The target is a PIN domain-containing protein from Sphaerotilaceae.

Target sequence: MSDTASTATPLYFDNAAGSTRLVVLDTQVVMDWLVFGEATLLPLIEAVESRRLHWIATKAMEAELLHVIGRGVAASYAPDAARVQEAFALHCRFIGDPVLGMARPRCSDPDDQKFIDLALACAAVQPTWLISRDRAVLKVARRAGKLGLPILSPATWIKLHAAPA

Starting minibinder sequence: NRRVRLSEEEMAELDALVGEFKEKLRAAGGSPEAAELQEIYDLLDNLFRAGYRDGRVVELADLRRAVRAVRRWRSR

The two are predicted to dock like this:
């Protein structure tokens, strides 16, 4: 009897009753957090670690980041794969790859399209932000916003949303 | 105001420069050279992080400032 109830779990979190929001972080933001130690991200990081924002990713996105640092990107910053894996394990909720049957904003950088697609799929069912500093991703913000997905830089998100209301 | 896109190879070279000057700064301790090395490291670090954040695109003025500082150091 106990095992049949688990098959009805929604793909996306159902507990965002207007006060909890999903966030998708592109690879550069996660690198800023976990590899570069970017202090200006602290209000965003605190929101993720405290679960005021629910960080959503796919397993493929984690694997890609581990592959990037494993082949030597940012080697001078001594990236720590175990720290990256721990942060995803502690603070991220993994969901499956999205299936979008609709027209969607296309990013000029195809390596970043997956973040837009995931965030759009999440935004269709509950409030979601995509956080990115990549200019190509930010250029689609107007079109994505019309589809219910705000795309913000970390600095803009912090300015608008991190401070106590 | 002008922005330039660095190649992957140029980003890797910048990463190597960050590492080089990080080690020079560590080795300098409290020597008179430490202040200049700190400035060079900060320029390189800020430039690499900015490029990584923005798809390898950096401000030309920042790139020129970093290159000039490294050249000045190496010409000593």
């Amino acid at each position: 009897m106990s095992d049949t109830a688990s098959t009805a779990t929604p793909l996306y979190f159902d507990n965002a009753a207007g006060s909890t929001r999903l966030v998708v972080l592109d690879t550069q933001v996660v690198m800023d957090w976990l590899v570069f130690g970017e202090a200006t991200l602290l209000p965003l990081i605190e929101a993720v670690e405290s679960r005021r924002l629910h960080w959503i990713a796919t397993k493929a996105m984690e694997a890609e980041l581990l592959h990037v640092i494993g082949r030597g990107v940012a080697a001078s910053y001594a990236p720590d794969a175990a720290r990256v894996q721990e942060a995803f394990a502690l603070h991220c909720r993994f969901i499956g790859d999205p299936v979008l049957g609709m027209a969607r904003p296309r990013c000029s950088d195809p390596d970043d399209q997956k973040f837009i697609d995931l965030a759009l799929a999440c935004a269709a069912v509950q409030p979601t932000w995509l956080i990115s500093r990549d200019r190509a991703v930010l250029k689609v913000a107007r079109r994505a916003g019309k589809l219910g997905l705000p795309i913000l830089s970390p600095a803009t998100w912090i300015k608008l949303h991190a401070a106590p209301a | 105001n002008r922005r330039v896109r660095l190649s992957e190879e140029e980003m890797a070279e910048l990463d190597a420069l960050v590492g080089e000057f990080k080690e020079k700064l560590r080795a300098a301790g409290g020597s008179p050279e430490a202040a200049e090395l700190q400035e060079i490291y900060d320029l390189l670090d800020n430039l690499f992080r900015a490029g990584y954040r923005d798809g390898r695109v950096v401000e030309l003025a920042d790139l020129r400032r970093a290159v000039r500082a490294v050249r000045r150091w190496r010409s000593r």

All structures and binding outcomes here are computed predictions, not experimental measurements.

The first variant carries Asp45Ile in the binder's second helix, where the aspartate hydrogen-bonds to target Tyr77. Between this variant and the parent sequence (the best design so far), the parent is predicted to be the far better binder. The variant has no reliable placement on the target, perhaps because isoleucine cannot supply that hydrogen bond.

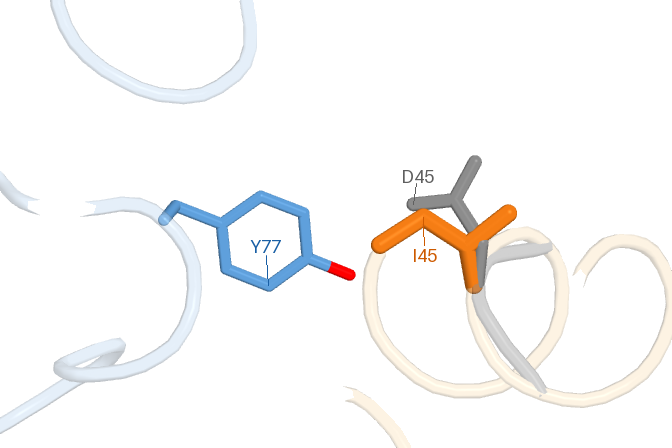
Asp45Ile overlaid on the parent's pose near target Tyr77, with the old side chain gray, the new one orange and target residues blue. The close-ups each come from a single predicted structure, whose polar contacts are dashed; the text follows the consensus of the predictions, so the two can differ.

Gly55Ser changes a binder loop residue that only grazes target Gln28. This variant is predicted to perform better than the parent sequence and replaces it. The serine hydrogen-bonds to target Asp134, while binder Gly19 loses its backbone hydrogen bond to target Ser76. The small hydroxyl side chain probably helps anchor the loop.

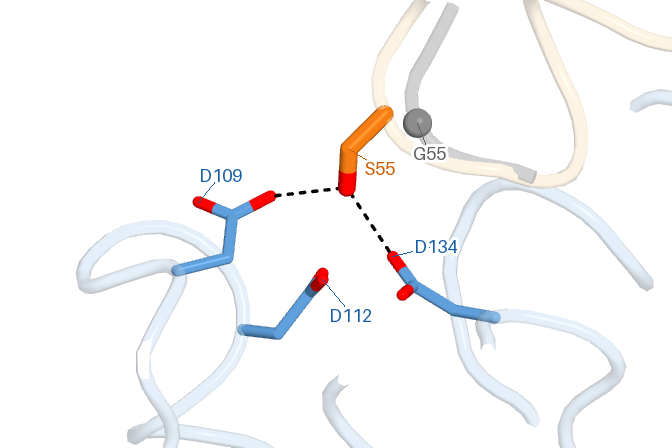
Gly55Ser with target Asp109, Asp112 and Asp134.

Phe48Ile, Arg49Asn and Arg53Asp come together in the second helix. Phe48 rests against target Phe36, Ala74 and Tyr77; Arg49 touches target Phe36 and Tyr77 and pairs with Glu38; Arg53 forms salt bridges with target Asp32 and Glu38. With these mutations, the modelled binder falls far short of the parent sequence and has no dependable pose. Losing a ring and putting an acid near target acids could both hurt, but the effects cannot be separated.

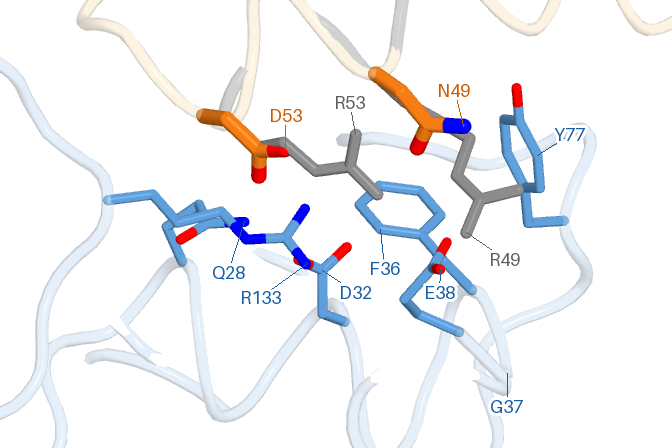
Arg49Asn and Arg53Asp overlaid on the parent's pose, with target Asp32, Phe36, Glu38 and Tyr77.

Phe48Tyr adds a hydroxyl to the binder ring that lies against target Phe36, Ala74 and Tyr77. The mutation is a predicted gain for binding and is carried forward. Tyrosine preserves the packing and adds a hydrogen bond to the backbone of target Ala74, which likely explains the improvement.

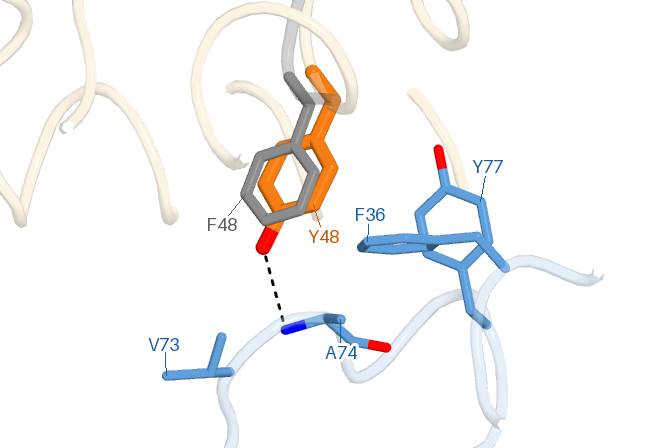
Phe48Tyr with target Phe36, Val73, Ala74 and Tyr77.

Asp15Thr alters the binder's first helix, where the aspartate hydrogen-bonds to the backbone of target Ala74, Ala75 and Ser76, and to the Ser76 side chain. Given this mutation, the binder is expected to bind far worse than the parent sequence. No trustworthy pose emerges. A neutral threonine probably cannot engage that stretch of backbone as a carboxylate does.

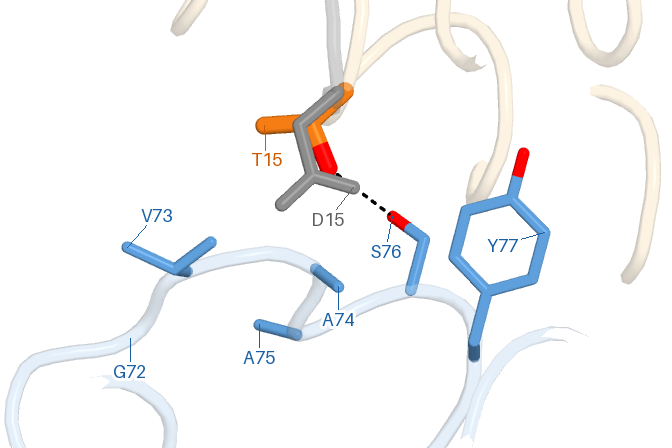
Asp15Thr with target Ala74, Ala75 and Ser76.

Gly19Tyr puts a large ring one turn further along that helix, where glycine only brushes target Ser76. Taken on its own, it is predicted to strongly disfavor binding relative to the parent sequence. The tyrosine also makes little contact, and binder Asp15 loses the hydrogen bond from its own backbone to target Ser76. The bulk may disturb the helix's seating, though the contacts do not fully explain so large a drop.

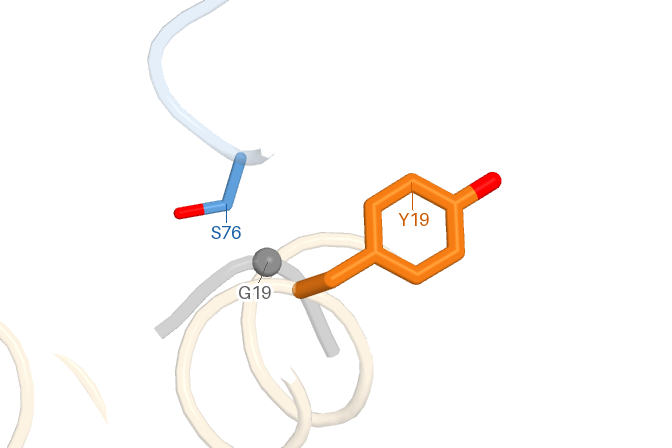
Gly19Tyr with target Ser76.

Asp45Phe replaces the binder aspartate that touches and hydrogen-bonds to target Tyr77. Of the two, the parent sequence is by far the better predicted binder. The variant cannot be placed with confidence. As with isoleucine, a hydrophobic side chain seems unable to stand in for the polar contact.

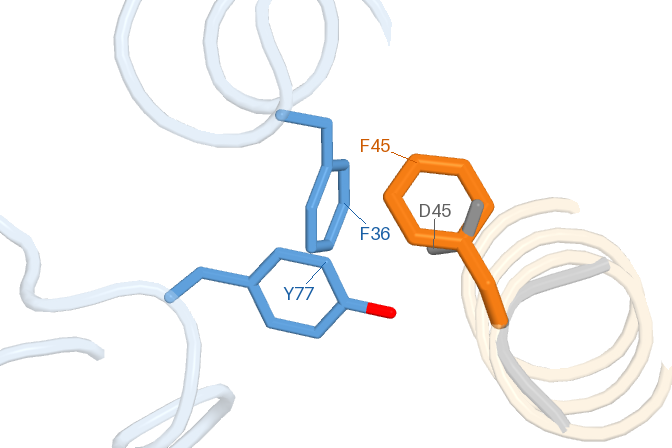
Asp45Phe overlaid on the parent's pose, with target Phe36 and Tyr77.

Tyr48Leu removes the binder ring that contacts target Phe36, Ala74 and Tyr77, along with its hydrogen bond to the Ala74 backbone. The variant performs far worse than the parent sequence in the prediction, and its pose is uncertain. Since phenylalanine supports a modelled complex without the hydroxyl, the missing aromatic surface is probably the larger problem.

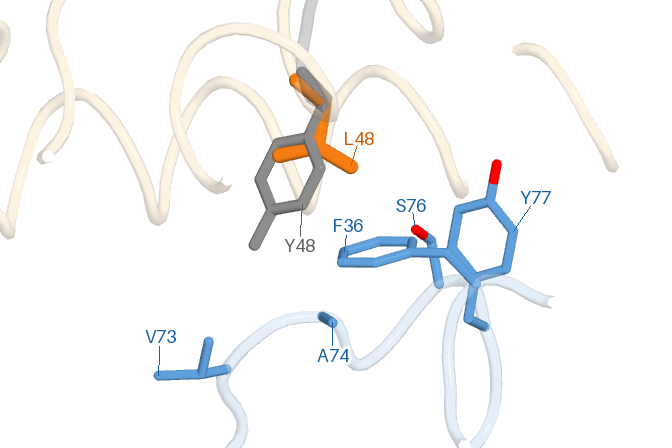
Tyr48Leu with target Phe36, Ala74 and Tyr77.

Arg3Asn, Arg49Glu and Arg53Asn each remove a positive charge from the binder. Arg3, on the first strand, lies near target Arg135; Arg49 pairs with target Glu38, and Arg53 with target Asp32 and Glu38. With all three in place, the binder is predicted to trail the parent sequence by a wide margin, with no clear docking position. Repulsion between the new glutamate and target Glu38 is plausible, but this variant does not isolate it.

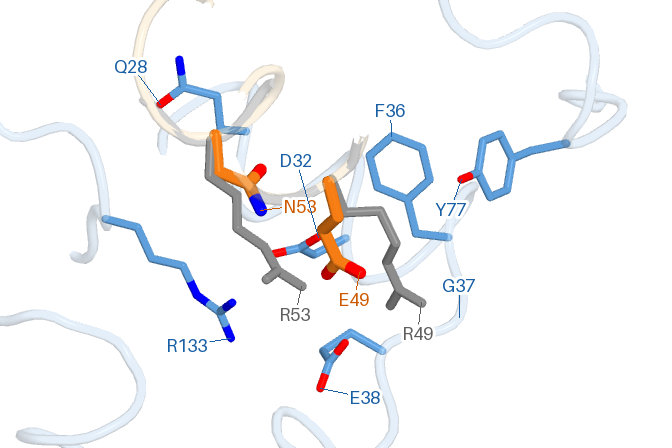
Arg53Asn and Arg49Glu overlaid on the parent's pose, with target Asp32, Glu38 and Arg133.

Tyr48Val, Arg49Ile and Tyr52Phe change second-helix residues that all touch target Phe36. The first two also contact target Tyr77, while Tyr52 meets target Gln28, Met31 and Val73. The combination amounts to a large predicted loss against the parent sequence and yields no reliable complex. Losing the ring at position 48 is a reasonable suspect, given Tyr48Leu, though the other mutations may contribute.

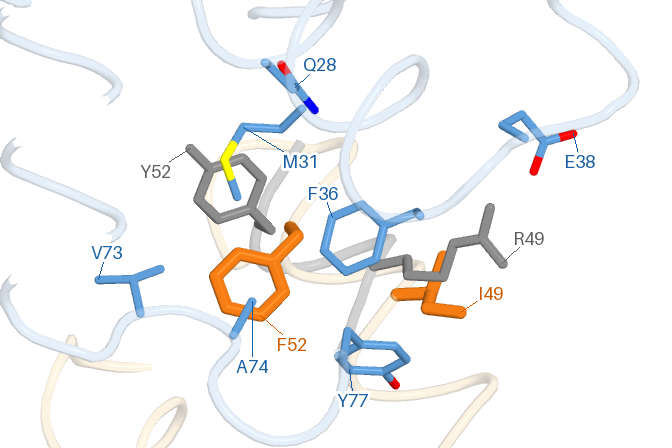
Tyr52Phe and Arg49Ile with target Met31, Phe36, Glu38 and Tyr77.

Asp15Gly, Tyr52Leu and Arg53Gln span both contacting helices of the binder. The old residues respectively hold the target backbone from Ala74 to Ser76, cover the patch around target Met31, and pair with target Asp32 and Glu38. A binder given these mutations is expected to bind far worse than the parent sequence. Its placement is unresolved. Removing Asp15 might be enough, judging by Asp15Thr, but each mutation's share is unknown.

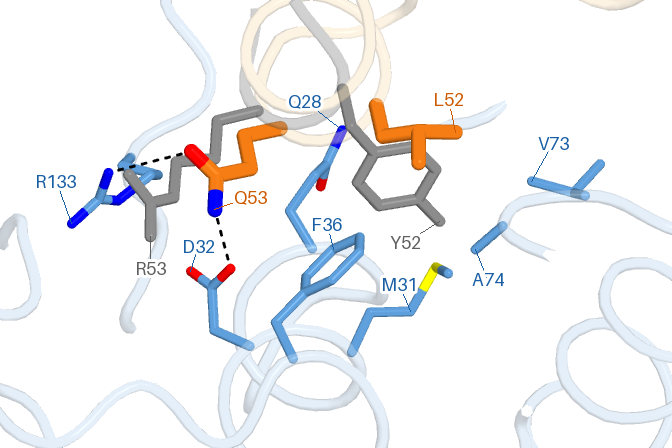
Arg53Gln and Tyr52Leu with target Met31, Asp32, Phe36 and Arg133.

Arg53Val removes the binder's salt bridges from this position to target Asp32 and Glu38, and also a positive charge close to target Arg133. By itself, it is predicted to be roughly neutral for binding, so the parent sequence stays. Valine sits against target Gln28, Asp32 and Arg133 and makes a backbone-to-backbone hydrogen bond with Asp134. Binder Asp54 gains a hydrogen bond to the backbone of target Arg135. These contacts and reduced repulsion may offset the lost salt bridges.

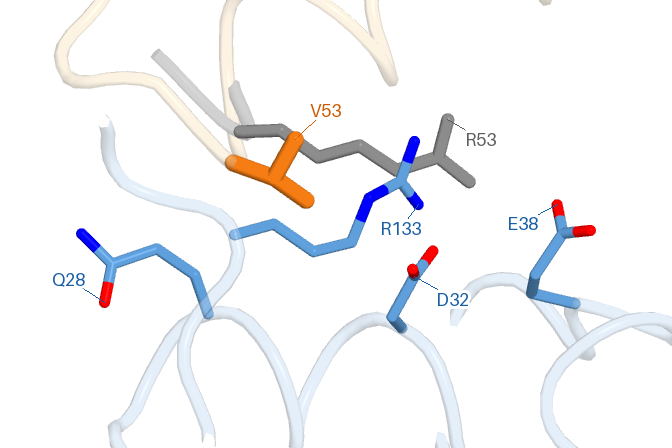
Arg53Val with target Gln28, Asp32, Glu38 and Arg133.

Tyr52Arg introduces a charge where the binder's ring lies on target Gln28, Met31, Phe36 and Val73. Between parent sequence and variant, the better predicted binder is the parent. Arginine keeps only the Val73 contact, and binder Arg49 loses its packing against target Tyr77. Binder Asp54 and Glu59 gain polar contacts with target Arg135, as does Ser55 with target Asp109, but these apparently cannot make up for uncovering a largely nonpolar patch.

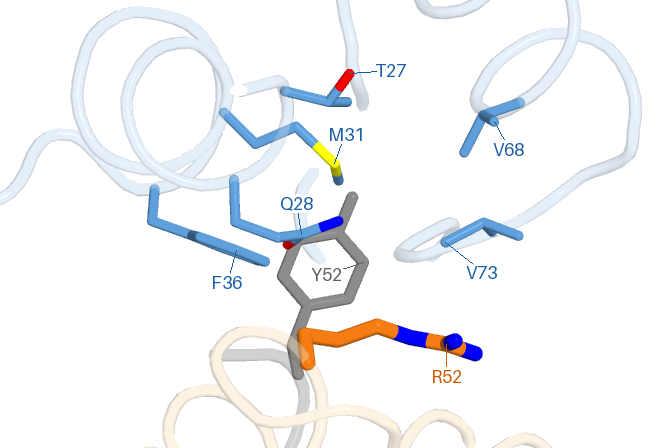
Tyr52Arg with target Gln28, Met31, Phe36 and Val73.

Arg2Glu, Leu14Ile and Arg49Lys are made together. Binder Arg2, in a loop, and Leu14, in the first helix, have no consistent target contact, whereas Arg49 touches target Phe36 and Tyr77 and pairs with Glu38. The variant is predicted to outperform the parent sequence, and all three mutations are kept. Lysine retains the packing without the salt bridge, and binder Ser55 gains a hydrogen bond to target Asp109. That salt bridge therefore seems dispensable, although no single mutation can be credited.

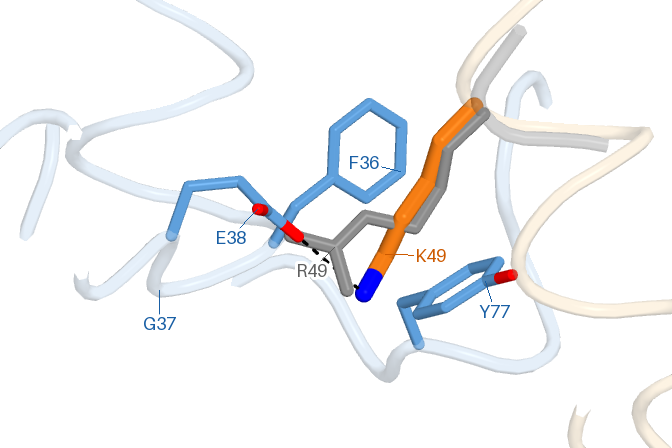
Arg49Lys with target Phe36, Glu38 and Tyr77.

Asp45Ile and Asp54Tyr remove two binder acids. Asp45 hydrogen-bonds to target Tyr77, while loop residue Asp54 sits near target Asp134 and holds Arg135 through a salt bridge and a hydrogen bond to its backbone. With both mutations, the modelled binder greatly underperforms the parent sequence and lacks a convincing pose. Asp45Ile alone is already very damaging in the starting design, so this says little about position 54.

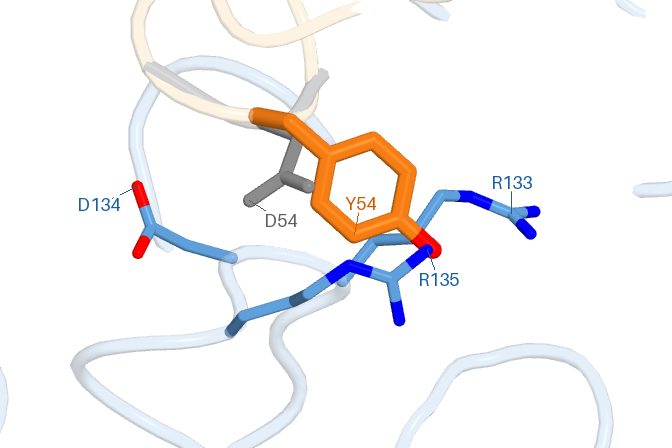
Asp54Tyr overlaid on the parent's pose, with target Arg133, Asp134 and Arg135.

Tyr52Phe is paired with Arg64Glu. Binder Tyr52 contacts target Gln28, Met31, Phe36 and Val73, while Arg64, in the third helix, has no persistent target contact. The pair is a predicted gain over the parent sequence and is retained. Phenylalanine keeps the same partners, and Glu64 likewise makes no steady contact. A less polar ring may suit this patch, but the contacts do not reveal which mutation helps.

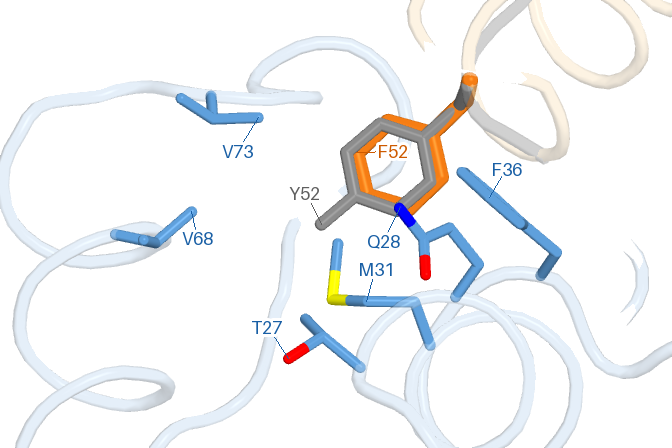
Tyr52Phe with target Gln28, Met31, Phe36 and Val73.

The best design overall carries Arg2Glu, Leu14Ile, Phe48Tyr, Arg49Lys, Tyr52Phe, Gly55Ser and Arg64Glu. It has a confidently modelled interface and is predicted to bind far better than the starting design.

Final sequence: NERVRLSEEEMAEIDALVGEFKEKLRAAGGSPEAAELQEIYDLLDNLYKAGFRDSRVVELADLERAVRAVRRWRSR

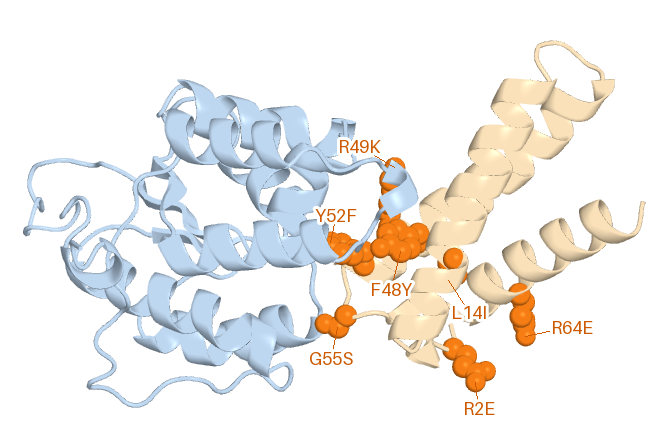
The final complex, with the target pale blue, the binder pale orange and side chains that differ from the start as orange spheres.

Against this target, the predictions favor aromatic packing around target Phe36, flanked by polar anchors. Binder position 48 does best with tyrosine, which also reaches the backbone of target Ala74, and position 52 suits phenylalanine or tyrosine. The favored anchors are Asp15 against target Ala74 to Ser76, Asp45 against target Tyr77, and Ser55 against target Asp109 and Asp134. Binder Asp54 pairs with target Arg135, though it is never changed alone. Position 49 accepts lysine or arginine, and position 53 arginine or valine.

The predictions argue against replacing binder Asp15, putting hydrophobic residues at 45, adding bulk at 19, or giving up the ring at 48 or 52. Acids at 49 or 53, near target Asp32 and Glu38, also look risky, although that evidence comes only from combined mutations.